# Fitting a helical minibinder to a DUF3757 domain

The starting design was a 66-residue, three-helix minibinder that laid its first helix across the strands of a DUF3757 domain-containing protein from Pseudomonadota. Every structure and binding effect described here was computed, not measured.

Target: MKAVFMVMILATIPSHALATSFCERMLLDPEVPAGLDGSYEIVGKDPATGAAYTGTLVLGIGKDSYAITRTTGADIVNGDAWMESCGMDKIKALVVRYYTKPVTEMSCALDADGDNYYRATCRTHQVGQKRLGLEAWFQRP

Starting binder: QKEEIEKMKQMVIEIKLHLAVYGDPDDPEVKRLYEELRALADKLTDEEARKEGRELVEQAKAYLAQ

Predicted structure:
């Protein structure tokens, strides 16, 4: 009787808690952080070419993630983004995925200026690329 | 001199980017970029290019002063 009960308890332990990565994806919540959607000016450095670029980015509220449209010169790239909570200290990061070829993933630290406009500082760890990609976002009023 | 101006624009963007990401105006790479930017601006001879080069140097200075 106790052995059957103990097996049932062990079988109910959710394996997702044991398989957690260093970071967990957060559910989309437009209030956490509030006001992240909108338009941004951007500057960056292409991990493939090393060339610096400027542009604009629109972050929209999608179904399960933010939707991205980035424009740099004549180039338009779509993507998505979501918040992650990482490690024991639950450090928040914005993960950005550009639908480039290959896909470009960035991890961004969020900050705000004195007028509560967001800043993001993003870094790539693109598979198969040796050069670090960098991108900074400056939310427009 | 258009090619030189485009290189200088790239350097200004890179200064802004480096400062935004790393936050240190005394970083050797930022200092190197700024010194090279000034040197390129001083070498320009075309009047329109010289005006644009000075504006780019002032823009980089403004970023460094933040």
């Amino acid at each position: 009787m106790k052995a059957v009960f103990m097996v049932m308890i062990l079988a109910t332990i959710p394996s997702h808690a044991l398989a957690t990565s260093f970071c967990e994806r957060m559910l989309l919540d437009p209030e956490v952080p509030a006001g992240l959607d909108g338009s941004y000016e951007i500057v960056g450095k292409d991990p493939a070419t090393g060339a610096a670029y400027t542009g604009t980015l629109v972050l929209g509220i999608g179904k399960d993630s933010y939707a991205i449209t980035r424009t740099t010169g004549a180039d338009i790239v779509n993507g998505d983004a979501w918040m992650e909570s990482c490690g024991m200290d639950k450090i928040k990061a914005l993960v950005v995925r550009y639908y480039t070829k290959p896909v470009t993933e960035m991890s961004c630290a969020l900050d705000a200026d004195g007028d509560n406009y967001y800043r993001a500082t993003c870094r790539t760890h693109q598979v198969g690329q040796k050069r670090l990609g960098l991108e900074a976002w400056f939310q427009r009023p | 001199q258009k090619e030189e101006i485009e290189k200088m624009k790239q350097m200004v963007i890179e200064i802004k980017l480096h400062l935004a990401v790393y936050g240190d105006p005394d970083d050797p790479e930022v200092k190197r970029l700024y010194e090279e930017l000034r040197a390129l601006a001083d070498k320009l001879t075309d009047e329109e290019a010289r005006k644009e080069g000075r504006e780019l140097v002032e823009q980089a200075k403004a970023y460094l002063a933040q």

At the centre of the interface, binder Leu17 rested on target Val43, Gly44, Lys45, Leu134 and Glu135, while binder Ile13 covered target Val43, Ala52, Tyr53 and Thr54. The binder's Gln10 hydrogen-bonded to the backbone of target Ala52, and its Glu14 formed a salt bridge with target Lys45. Further along, binder Lys16 lay against target Val43 and Phe138, and binder Ala20 met the same phenylalanine.

## 1. Lys16 to Ile, Ala20 to His

Changing Lys16 to Ile and Ala20 to His was predicted to be very harmful. Both original residues touched target Phe138, and the variant could not be placed reliably. A branched side chain and a ring may have crowded that spot.

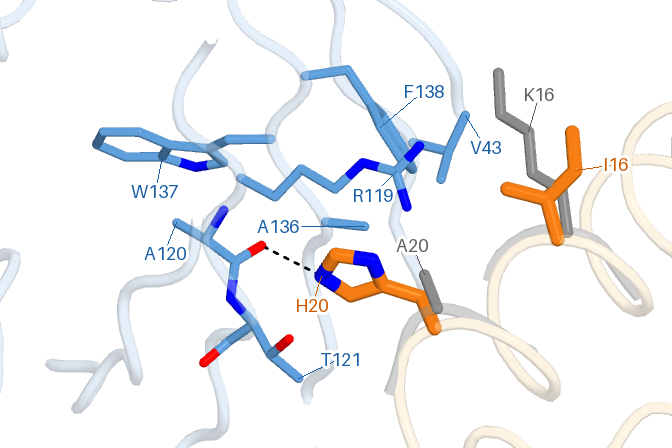
Lys16 to Ile and Ala20 to His near target Val43 and Phe138, with old side chains gray, new ones orange and target residues blue. Only one of the repeated predictions is pictured each time, with dashes for its possible hydrogen bonds; the text goes by what most predictions agree on, which may be fewer bonds.

## 2. Leu17 to Glu, Val21 to Leu

With Leu17 to Glu and Val21 to Leu, the variant came out far behind in the prediction. No convincing complex emerged. Val21 had only grazed the target, so the likelier cause was putting a charge, costly to strip of water, in the central leucine's place.

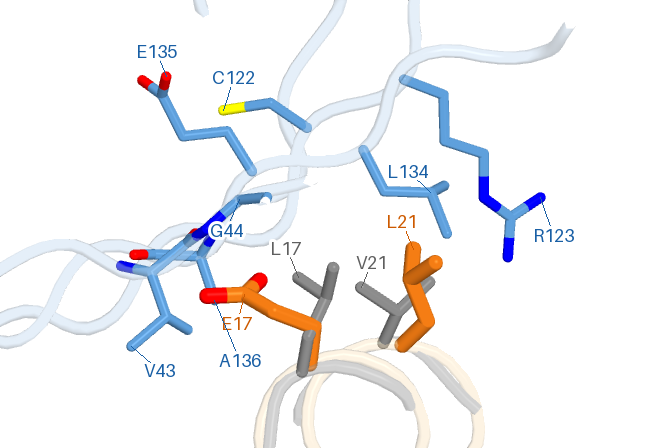
Leu17 to Glu and Val21 to Leu, overlaid on the earlier pose near target Val43 and Leu134.

## 3. Ala20 to Tyr

Ala20 to Tyr alone was predicted to weaken binding severely. Alanine had fitted against target Phe138, whereas tyrosine left the binder without a dependable position. Aromatic rings often pair well, but the helix probably sat too close to admit one.

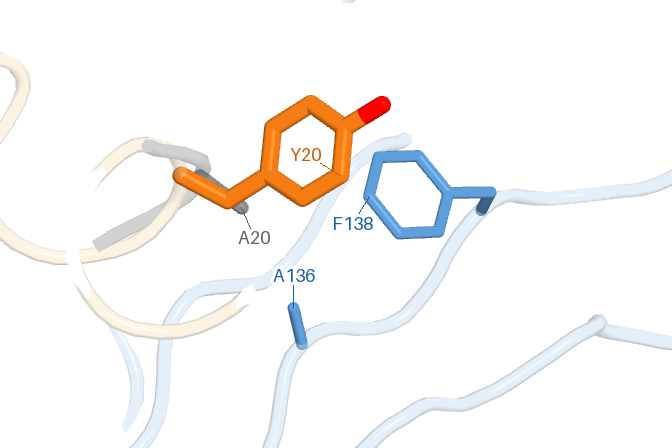
Ala20 to Tyr beside target Ala136 and Phe138.

## 4. Glu14 to Asp, Val21 to Arg

Glu14 to Asp with Val21 to Arg fell far behind the starting design in the prediction, and its placement was uncertain. The shorter aspartate may not have reached target Lys45, and the new arginine may have been repelled by target Arg123.

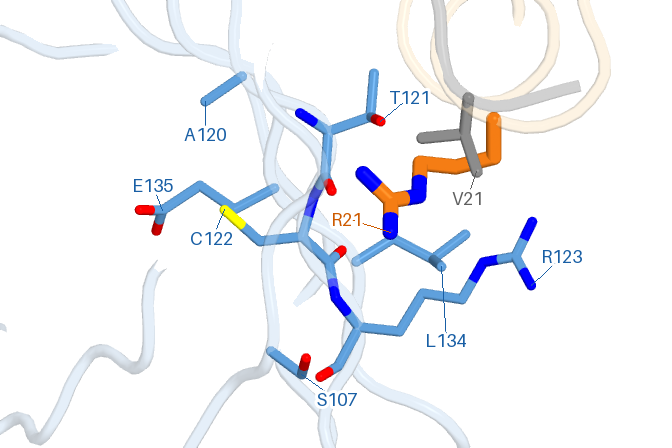
Val21 to Arg, overlaid on the earlier pose near target Thr121, Arg123 and Leu134.

## 5. Ile13 to Asn, Glu14 to Tyr, Val21 to Gln

Together, Ile13 to Asn, Glu14 to Tyr and Val21 to Gln were predicted to be very harmful. They made two hydrophobic positions polar and removed the charge paired with target Lys45. Either loss could explain why no clear binding mode remained.

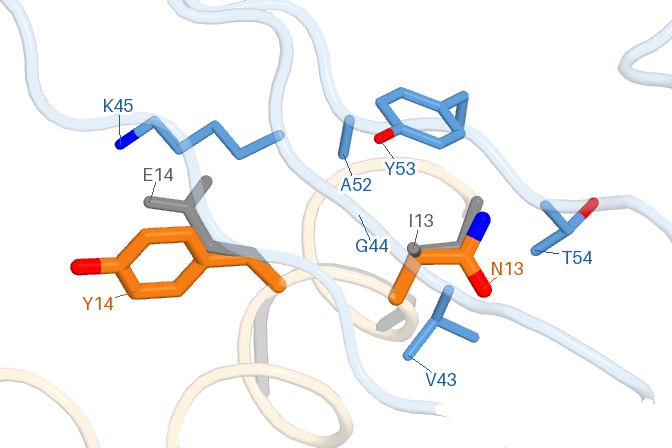
Ile13 to Asn and Glu14 to Tyr, overlaid on the earlier pose near target Val43, Lys45 and Ala52.

## 6. Asp42 to Ala

Asp42 to Ala was predicted to be harmless but no improvement. Neither side chain at this second-helix position made a lasting contact with the target, and the starting design remained the incumbent.

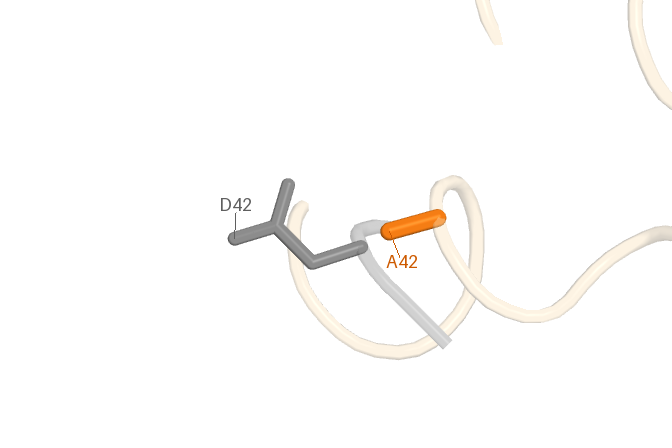
Asp42 to Ala, with no target residue close enough to draw.

## 7. Lys16 to Arg, Ala41 to Gly

The variant carrying Lys16 to Arg and Ala41 to Gly came out ahead in the prediction and became the incumbent. Arg16 stayed against target Phe138 and traded the Val43 contact for a salt bridge with target Glu41, while binder Val21 settled onto target Thr121. Position 41 of the binder, in the second helix, engaged nothing on the target. Arginine's longer reach was the plausible source of the gain, though the changes were not separated.

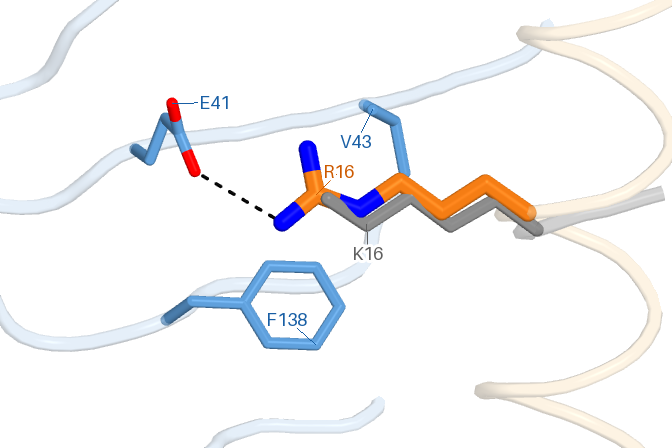
Lys16 to Arg with target Glu41, Val43 and Phe138.

## 8. Glu14 to Ala, Arg16 to Met, Leu17 to Tyr

Combining Glu14 to Ala, Arg16 to Met and Leu17 to Tyr was predicted to weaken binding greatly. The partners of target Lys45 and Glu41 were both gone, and tyrosine may have been too bulky for the leucine's site. The modelled complex was unreliable.

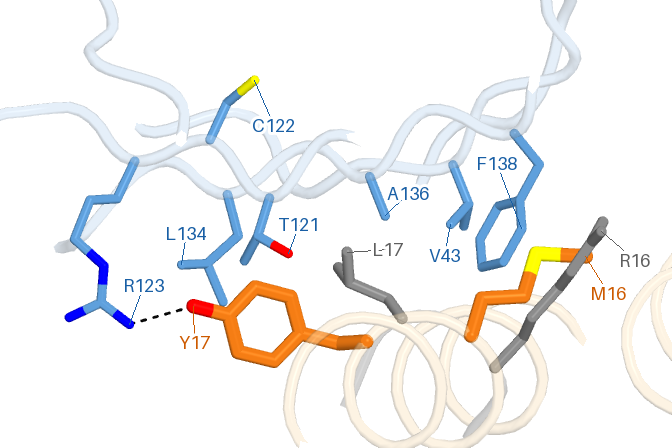
Arg16 to Met and Leu17 to Tyr near target Val43, Leu134 and Phe138.

## 9. Arg16 to Trp, Val21 to Glu

The prediction put Arg16 to Trp with Val21 to Glu far behind the incumbent, with no trustworthy docking. Tryptophan could not form the salt bridge to target Glu41. Glutamate might have paired with target Arg123, but perhaps suited the valine's place against target Thr121 and Leu134 poorly.

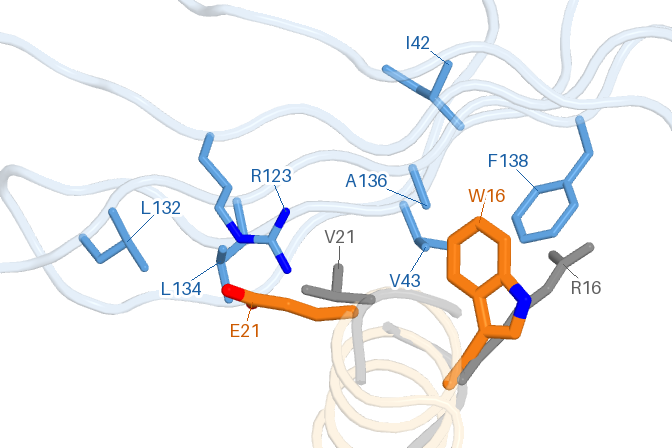
Arg16 to Trp and Val21 to Glu, overlaid on the earlier pose near target Val43, Arg123 and Phe138.

## 10. Val21 to Met

Val21 to Met was predicted to strengthen binding greatly and was carried forward. Valine had touched target Thr121 and Leu134 and made a backbone hydrogen bond to Arg123; methionine lay against Thr121 and Arg123. Its long, flexible side chain probably followed that surface more closely, although the contacts alone did not explain so large a gain.

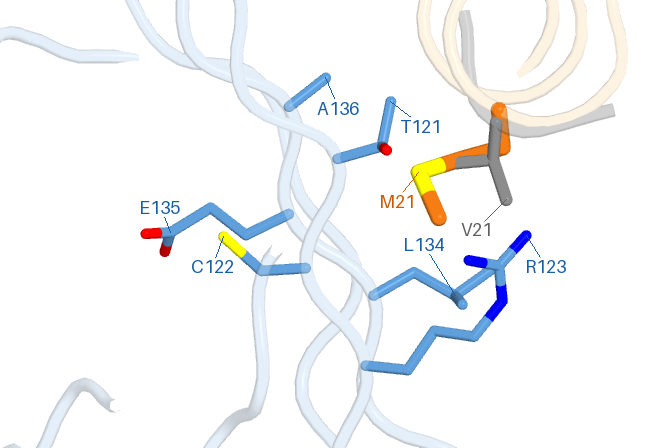
Val21 to Met with target Thr121, Arg123 and Leu134.

## 11. Leu17 to Glu, Ala20 to Trp, Met21 to Phe

Against the new incumbent, Leu17 to Glu, Ala20 to Trp and Met21 to Phe came out far behind in the prediction. The binder found no definite seat. A central charge and a ring facing target Phe138 were already suspect, so little could be concluded about phenylalanine at 21.

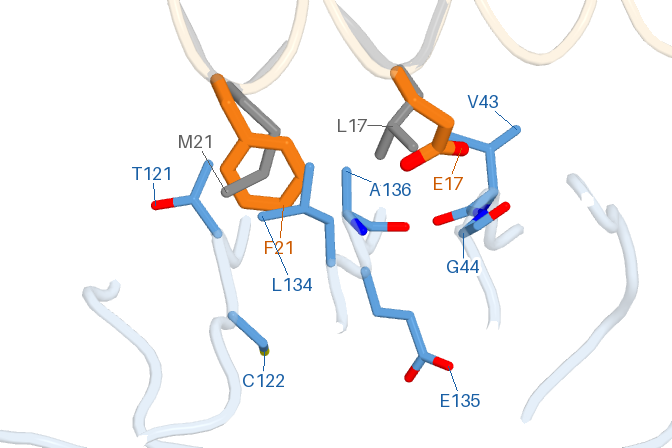
Leu17 to Glu and Met21 to Phe, overlaid on the earlier pose near target Val43, Thr121 and Leu134.

## 12. Gln10 to Met, Ala20 to Val, Met21 to Ile

Changing Gln10 to Met, Ala20 to Val and Met21 to Ile was predicted to be very harmful, and left the interface ill defined. Methionine could not replace glutamine's hydrogen bond to target Ala52, and the beta-branched residues may have fitted badly against target Phe138 and Thr121.

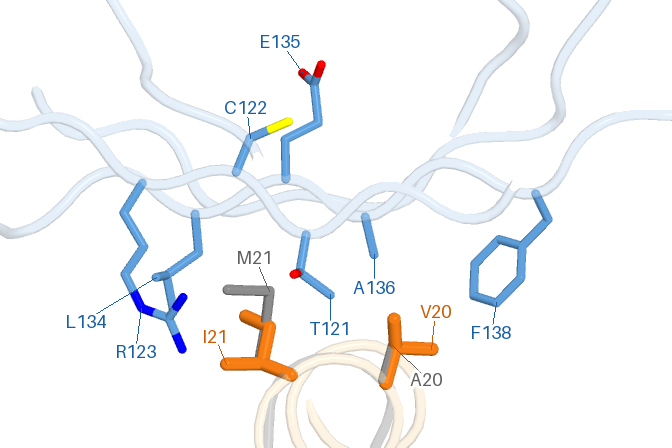
Ala20 to Val and Met21 to Ile, overlaid on the earlier pose near target Thr121, Arg123 and Phe138.

## 13. Gln10 to Trp, Ile13 to Tyr, Leu17 to Met

Binding was predicted to weaken sharply with Gln10 to Trp, Ile13 to Tyr and Leu17 to Met. No credible arrangement was found. The original residues lay on the strands around target Val43 and Ala52, where large rings might have pushed the helix away.

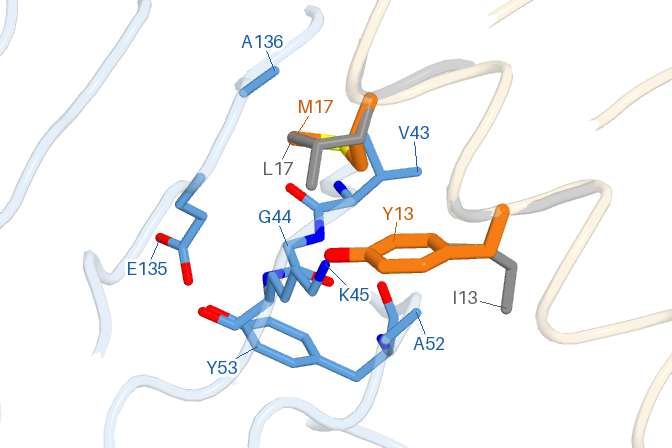
Ile13 to Tyr and Leu17 to Met, overlaid on the earlier pose near target Val43, Gly44 and Ala52.

## 14. Lys9 to Arg

Lys9 to Arg came out about level in the prediction and was not kept. Although it belonged to the interface helix, position 9 held no persistent target contact with either residue, and its charge was unchanged.

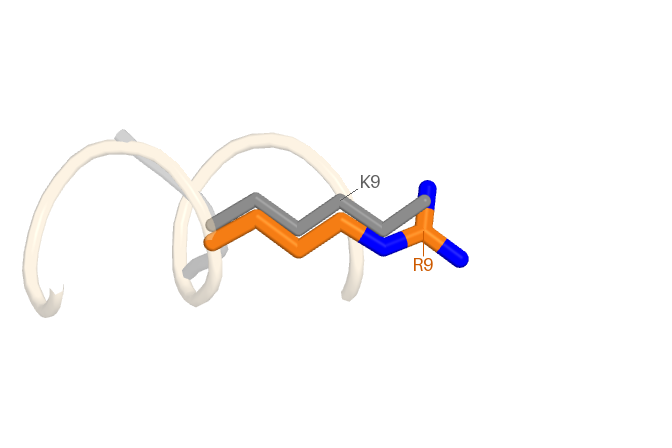
Lys9 to Arg, with no target residue near enough to show.

## 15. Ile13 to Gln, Ala20 to Ile, Tyr22 to Val

The set of Ile13 to Gln, Ala20 to Ile and Tyr22 to Val was predicted to be severely harmful, leaving the binder's position in doubt. Tyr22 had only brushed target Arg123 and Leu134, so polarity over target Val43 or bulk against Phe138 seemed the more probable cause.

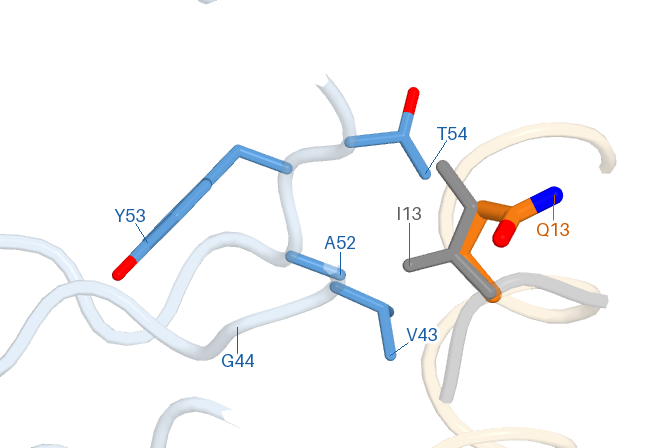
Ile13 to Gln with target Val43, Ala52, Tyr53 and Thr54.

## 16. Met8 to Leu, Arg16 to Met, Ala49 to Ile

Met8 to Leu, Arg16 to Met and Ala49 to Ile together came out behind in the prediction. Met16 touched target Val43 in place of Glu41 and Phe138, and binder Ile13 lost its own contact with Val43. Positions 8 and 49 stayed off the interface, which pointed to the loss of arginine without proving it responsible.

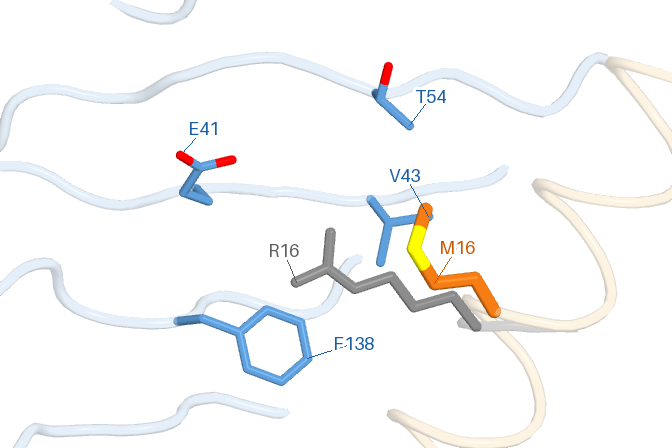
Arg16 to Met with target Glu41, Val43 and Phe138.

## 17. Lys7 to Arg, Lys31 to Gln

Lys7 to Arg with Lys31 to Gln was predicted to be essentially neutral, so the incumbent stood. These positions, in the first and second helices, had no stable hold on the target before or after.

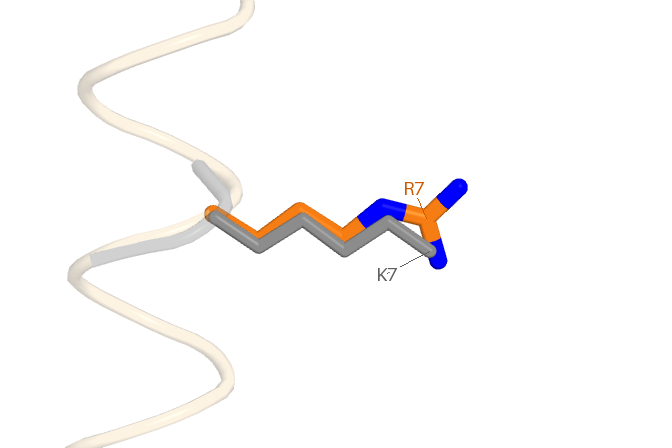
Lys7 to Arg, with no target residue within drawing distance.

## 18. Lys7 to Arg, Met11 to Leu, Lys43 to Gly

Lys7 to Arg, Met11 to Leu and Lys43 to Gly were jointly predicted to be helpful, and all were kept. None of these binder positions consistently touched the target, so contacts did not explain the gain. Arg7 had also appeared in the preceding neutral variant, but no change was tested alone.

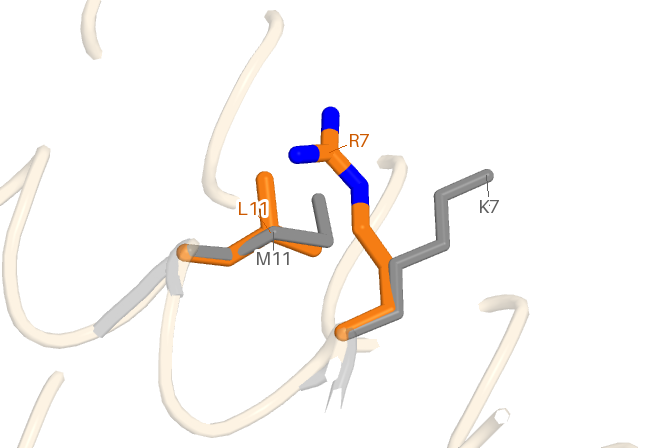
Lys7 to Arg and Met11 to Leu, with no target residue close enough to appear.

## The final design and what the target wants

Variant 18 was the best overall, far ahead of the start in the prediction and with a confidently modelled interface. It carried Lys7 to Arg, Met11 to Leu, Lys16 to Arg, Val21 to Met, Ala41 to Gly and Lys43 to Gly.

Final binder: QKEEIERMKQLVIEIRLHLAMYGDPDDPEVKRLYEELRALGDGLTDEEARKEGRELVEQAKAYLAQ

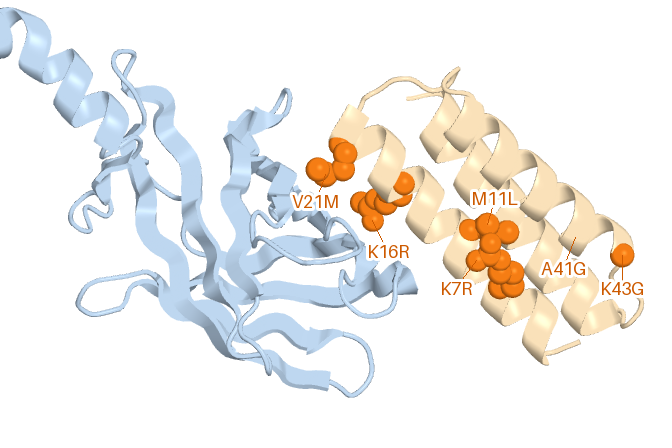
The final complex, with the target pale blue, the binder pale orange and side chains that differ from the start as orange spheres.

The predictions favored a helix with an aliphatic centre, Ile13 and Leu17, lying over the strands around target Val43. Polar contacts flanked it: binder Gln10 to the backbone of target Ala52, binder Glu14 to target Lys45, and binder Arg16 to target Glu41. These positions were only changed in combinations, so their individual requirements remained inferences.

The clearest evidence came from single changes. At binder position 20, facing target Phe138, alanine was strongly favored over tyrosine, and every variant with a larger residue there fell far behind. At position 21, methionine against target Thr121 and Arg123 was strongly favored over valine. Overall, the predictions favored keeping 20 small and 21 long, flexible and hydrophobic, while avoiding polar or aromatic residues at 13 and 17 and the loss of either salt bridge.